Target, an ATP-dependent protease from Gammaproteobacteria (possibly a single domain): MNDEKLVDIALFPIPECAVFPGTVFPLHVFEPRYRTMVKHCLDNNLPLAVCHTEKLLHEHQPEQDIREALQSNQDTYKPYAVFGAGHCKLVDTTTDGRLLINVLIEKRYEWVEEVQTLPFMIAKCRLYKDKPMSENEHEEASQLQDKILHRLMALSGGDPSINDRLASSEWVDMPVEEFSFKLFSVIRMNGDVQQAILEMQSPRDRLKVSLDTLNQIKQSP

Starting design, a 65-residue minibinder: MTAREIRDAFLLYANIYYYFGGSPEAREVMRELLREARALAETDPEMRAILERFRQQYGDRLDER

Predicted complex (target, then binder):
Amino acid sequence: MNDEKLVDIALFPIPECAVFPGTVFPLHVFEPRYRTMVKHCLDNNLPLAVCHTEKLLHEHQPEQDIREALQSNQDTYKPYAVFGAGHCKLVDTTTDGRLLINVLIEKRYEWVEEVQTLPFMIAKCRLYKDKPMSENEHEEASQLQDKILHRLMALSGGDPSINDRLASSEWVDMPVEEFSFKLFSVIRMNGDVQQAILEMQSPRDRLKVSLDTLNQIKQSP
Amino acid sequence: MTAREIRDAFLLYANIYYYFGGSPEAREVMRELLREARALAETDPEMRAILERFRQQYGDRLDER
Repeated sequence: MNDEKLVDIALFPIPECAVFPGTVFPLHVFEPRYRTMVKHCLDNNLPLAVCHTEKLLHEHQPEQDIREALQSNQDTYKPYAVFGAGHCKLVDTTTDGRLLINVLIEKRYEWVEEVQTLPFMIAKCRLYKDKPMSENEHEEASQLQDKILHRLMALSGGDPSINDRLASSEWVDMPVEEFSFKLFSVIRMNGDVQQAILEMQSPRDRLKVSLDTLNQIKQSP
Repeated sequence: MTAREIRDAFLLYANIYYYFGGSPEAREVMRELLREARALAETDPEMRAILERFRQQYGDRLDER
């Protein structure tokens, strides 16, 4: 049961940012706490996670106690339990000491237990894996990949240079699991939608929701 | 367009355009989207965060000429 192996990961909560394996996330780090975290990650080769956050919301009942409603609305923002993580590369340090880094997102992880919250959050995390695909699911995922590429070509207004790249073997022949993640180098969606997709353990399901979302986008100058 | 519709269109179309580059027609559509996004960002913190993330990734390409 090698999936019981836990990895220490520094957690950087960033609202609206759900990041995917195979992508690069640039960060501009100015707060002393997070500069300390990044230096720690660089010095110790510790992975860093970019974590979308949630706000806890409560429904009000007509007869609900006002004190209870106020307490439920005093929520703090929490990182979601599933996130992308990888290793940092320092790009630059500004003259005023801010750090410019790229986080090379390598894998998805699931939060298991707290290691520390101060001076910055570290947690023990478990690798977050996909379920095996059946042959039928693989065929469906391949068809969805083709449809997504076709939709992207349409959204680009038929631009020949974009279409030539999307029709290249780099994109057309990309394995479906890899495509379901690397797609998010090309597209960006609402953070909650991306988080929901990130949490799916089926490449077919990620691709289906991605295509459905792309088909709902309206462009109105 | 609603605030959500503006954010969704900007997120998707801007990322495609900046990732691949675009034609003169795409540039005009992008210019209109950017104008709407900047107007929304005056009152919408979520749109402001989106614009800052794109600026960090794509630099000054968000600025109009």

The site comprised a largely hydrophobic target surface, including L155, I162, L166, L214 and I217, and the segment from S185 to M189, which offered backbone groups for hydrogen bonding. Binder helix 1 lay across this surface, while helix 3 reached target R188 and the target's N-terminal region. All structures and effects were computed, by scoring predicted interfaces, and none was confirmed experimentally.

## F20V

Predicted binding was sharply reduced by F20V in helix 1. The phenylalanine had rested against target I162, R165, L166 and V186, whereas the mutant could not be placed reliably. Valine was probably too short to fill this patch, and its branching suits helices poorly.

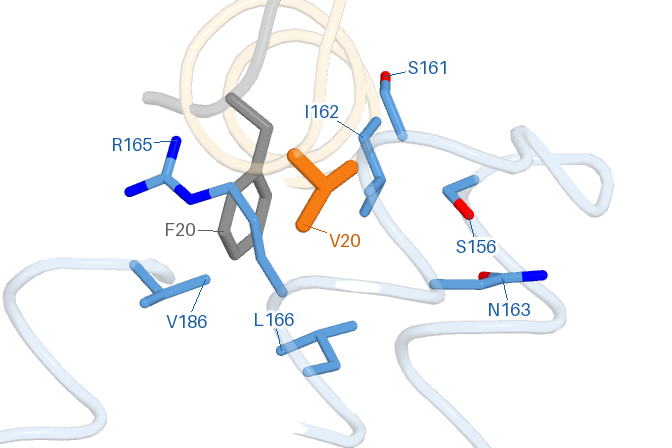
F20V overlaid on the earlier pose near target I162, R165, L166 and V186, with the old side chain gray, the new one orange and target residues blue. Only one of the repeated predictions is pictured each time, with dashes for its possible hydrogen bonds; the text goes by what most predictions agree on, which may be fewer bonds.

## S23N

The S23N mutant was expected to be a much weaker binder than the starting design. S23, in the loop after helix 1, had formed a backbone hydrogen bond with target D159. No dependable binding mode emerged with asparagine, whose extra bulk may have disturbed the turn.

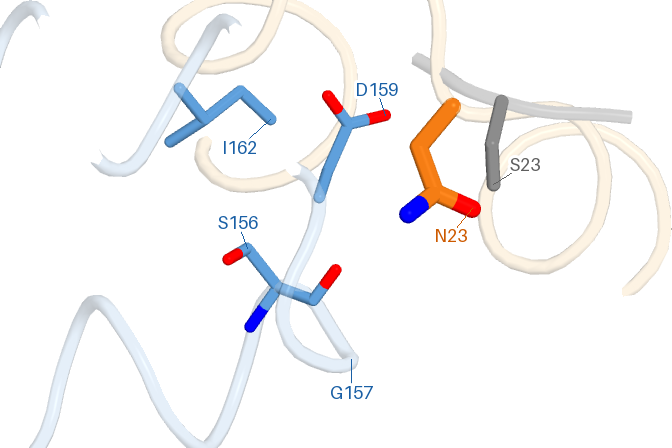
S23N overlaid on the earlier pose beside target S156, G157, D159 and I162.

## L11S

L11S, in helix 1, was computed to be highly unfavorable. Leucine had lain against target R188 and M189, and with serine the arrangement of the complex became uncertain. A small polar group presumably could not replace that nonpolar contact.

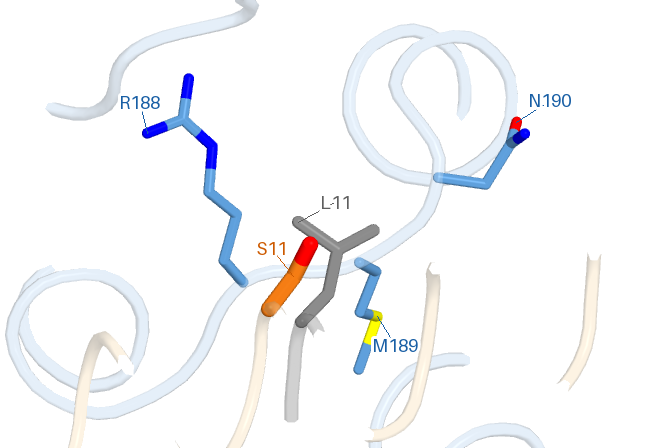
L11S with target R188, M189 and N190.

## R53I

In helix 3, R53I was predicted to diminish binding greatly. Arginine had contacted target I14 and C17, but the mutant lacked a well-defined position. Loss of reach or of charge could have been responsible.

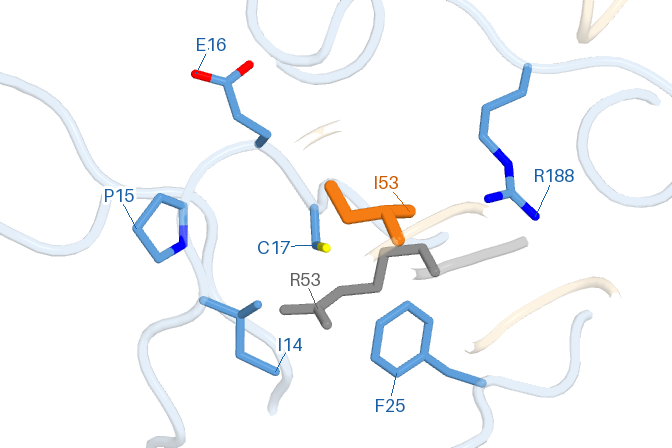
R53I overlaid on the earlier pose near target I14, P15, E16 and C17.

## R4K

R4K improved predicted binding, and this mutant became the incumbent. Neither arginine nor lysine at this helix 1 position touched the target consistently, so the contacts did not explain the gain.

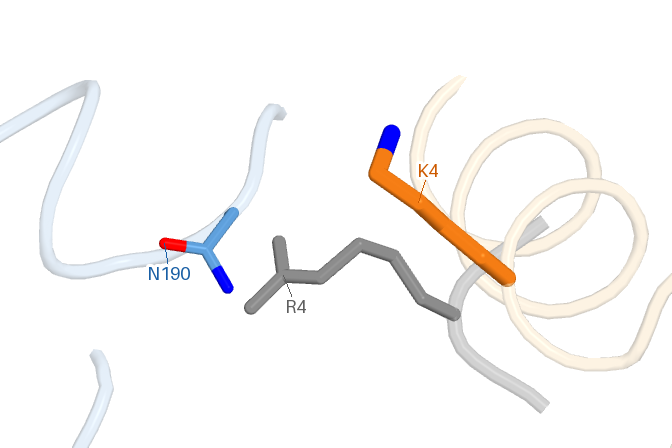
R4K with target N190.

## N15D

Added to R4K, N15D was far inferior by the score. From helix 1, asparagine had hydrogen-bonded to the backbone of target S185 and V186 and nestled against I187 and R188. The mutant had no trustworthy pose. Aspartate lacks the amide donor and would likely put an uncompensated charge beside backbone carbonyls.

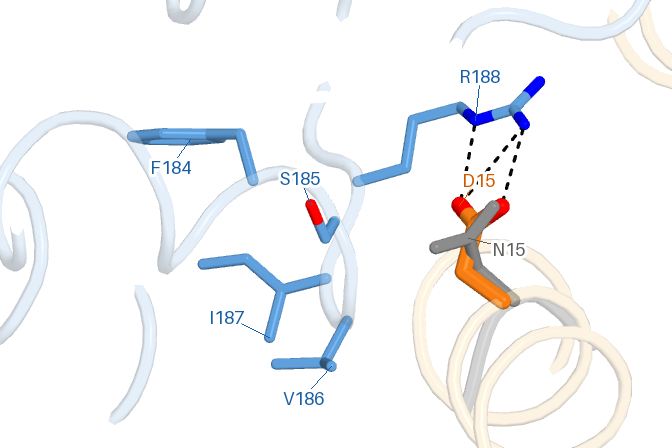
N15D alongside target residues F184 to R188.

## L11Y

Much weaker binding was expected for L11Y than for the incumbent. Leucine's packing with target R188 and M189 gave way to an uncertain complex. Together with L11S, this suggested a need for a medium-sized nonpolar side chain.

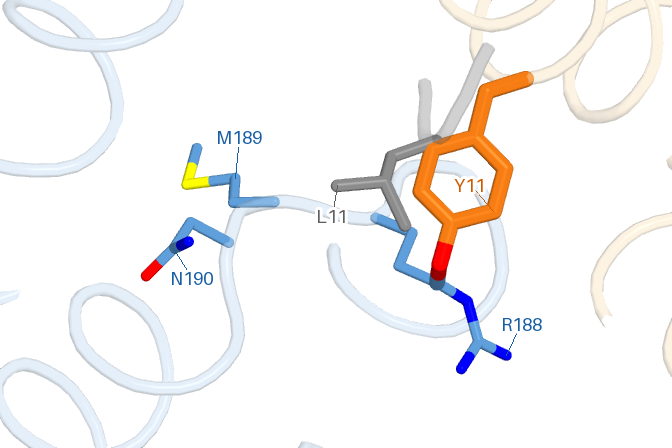
L11Y with target R188, M189 and N190.

## R53L

R53L greatly reduced predicted binding. The incumbent's arginine only grazed target I14 and P15, yet leucine, like isoleucine, left the binder without a reliable placement. Such light contact hardly accounted for the loss; attraction to nearby target E16 was one possible role for the positive charge.

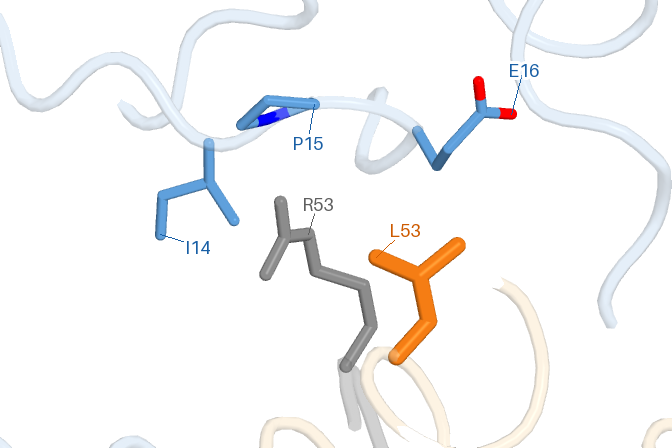
R53L overlaid on the earlier pose near target I14, P15 and E16.

## E25R

The charge reversal E25R, in helix 2, was predicted to boost binding and joined R4K in the incumbent. Glutamate had made no persistent target contact, whereas arginine reached target S156.

The pose also shifted. Binder R7 and L11 met target N190, and binder N15 added a hydrogen bond to the backbone of target I187. Binder I16 and S23 lost their hydrogen bonds to target V186 and D159, respectively, and binder F54 left target R188. The benefit may have come from arginine's longer reach, the repositioning, or both.

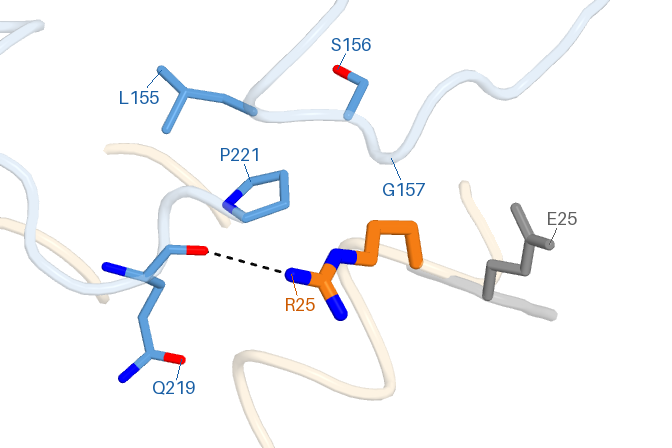
E25R near target L155, S156 and G157, with the old binder overlaid on the new pose.

## Y13F

Predicted binding was essentially unchanged by Y13F in helix 1, and the mutation was not kept. Tyrosine had leaned on target L155 and hydrogen-bonded to its backbone. Phenylalanine lost that bond but retained the packing and also touched target Q219, suggesting that the hydroxyl was dispensable.

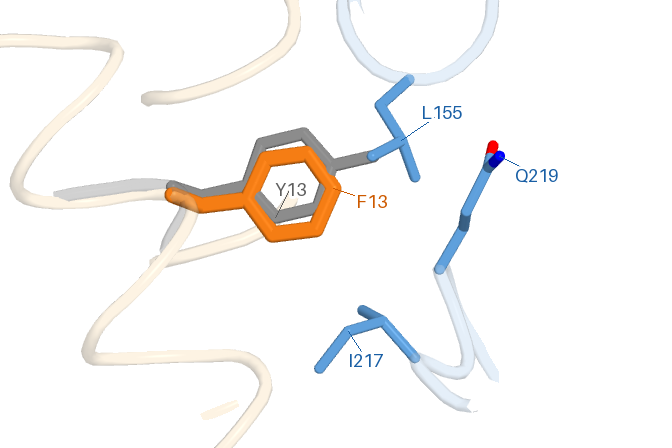
Y13F with target L155, I217 and Q219.

## E5L

The helix 1 mutation E5L was computed to be strongly unfavorable. Glutamate had lain against target K218, while leucine found no lasting partner. The binder moved: its I16 regained the backbone bond with target V186, but its R7 and L11 lost target N190, and its N15 lost the bond to target I187. Charge attraction to K218 may have helped hold the incumbent's pose.

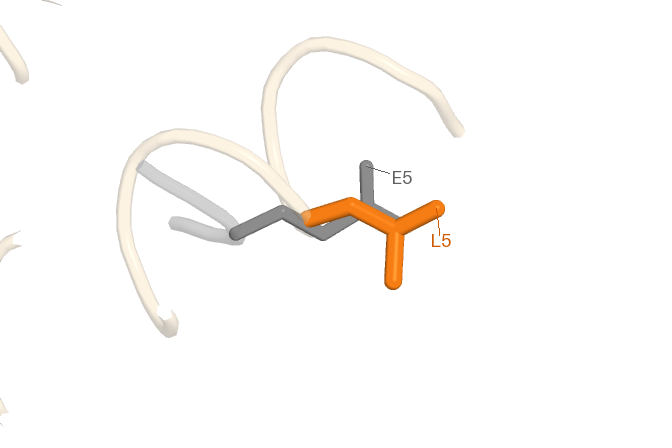
E5L with the old binder overlaid on the new pose and no target residue near enough to draw.

## Y13W

Y13W was about level with the incumbent by the score and was not adopted. Tryptophan preserved contact with target L155 without the hydrogen bond. Binder I16 and S23 recovered their bonds to target V186 and D159, and S23 also met target I162, with no net benefit. Position 13 appeared to accept aromatic rings of differing size.

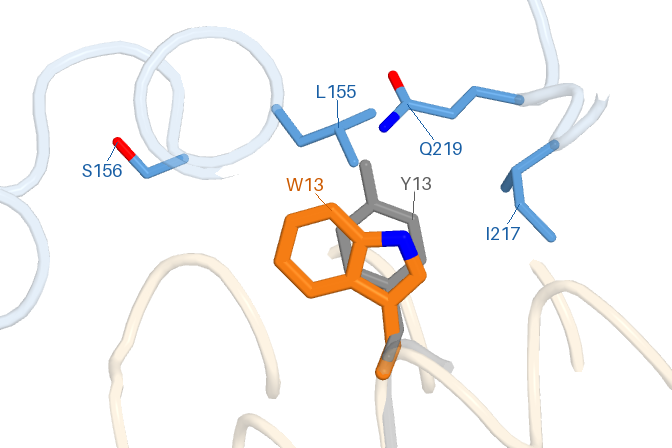
Y13W with target L155, S156, I217 and Q219.

## M1Y

At the binder's N terminus, M1Y was predicted to diminish binding. Methionine had packed against target K218, whereas tyrosine merely brushed target Q219. As with E5L, the contacts with target N190 and the hydrogen bond to target I187 disappeared. Binder I16 gained packing and a backbone bond with target V186, and binder F54 returned to target R188, apparently without compensating. A flexible chain may have fitted beside K218 better than a rigid ring.

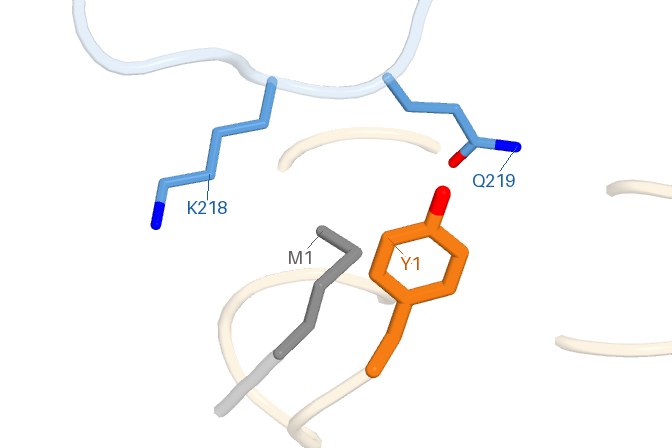
M1Y with target K218 and Q219.

## L62F

L62F, in helix 3, was computed to be neutral, and the incumbent stood. Neither side chain engaged the target steadily, consistent with a position outside the interface.

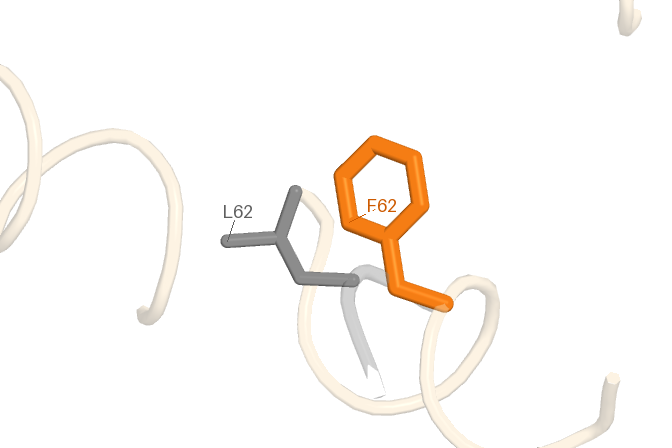
L62F, with no target residue near enough to draw.

## Q57Y

Q57Y left predicted binding about the same and was not retained. The helix 3 glutamine had only skimmed target R188, while tyrosine both lay against it and hydrogen-bonded to it. The contacts did not explain why this brought no gain.

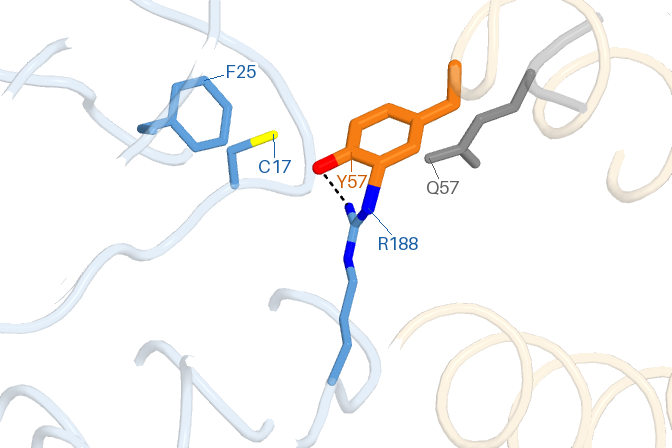
Q57Y with target C17, F25 and R188.

## Final design and target preferences

The best design carried R4K and E25R and was expected to be a much stronger binder than the start, with a confidently predicted interface.

Final sequence: MTAKEIRDAFLLYANIYYYFGGSPRAREVMRELLREARALAETDPEMRAILERFRQQYGDRLDER

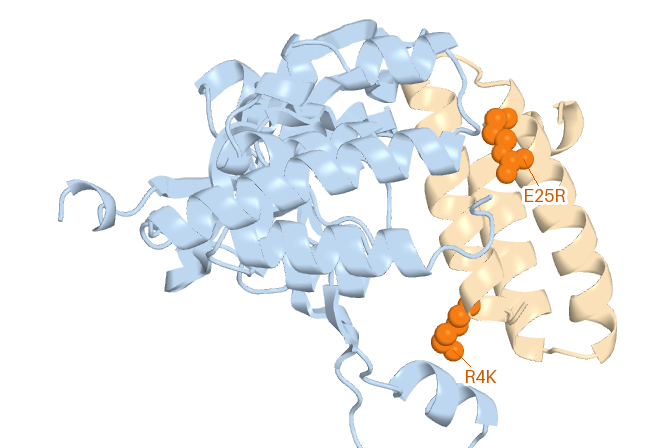
The final complex, with the target pale blue, the binder pale orange and the R4K and E25R side chains as orange spheres.

The predictions favored an interface carried by binder helix 1. They preferred a large hydrophobic ring at position 20 against target I162, L166 and V186, a neutral amide at 15 for the target backbone from S185 to I187, and leucine at 11 beside target R188. Any of the three aromatics tested served at 13 against target L155. Binder L12 covered target I187, L214 and I217, and binder Y19 engaged target R165, S185 and V186, although neither was varied.

Around this core, the predictions favored binder M1 and an acidic E5 near target K218, a small serine at 23, and arginine at 25 near target S156. Lysine at 4 and arginine at 53 were preferred for less evident reasons. They argued against shrinking binder F20, charging N15, enlarging S23, replacing L11 with serine or tyrosine, putting tyrosine at 1, or placing aliphatic residues at 5 or 53. Aromatic side chains at 57 or 62 offered no predicted advantage.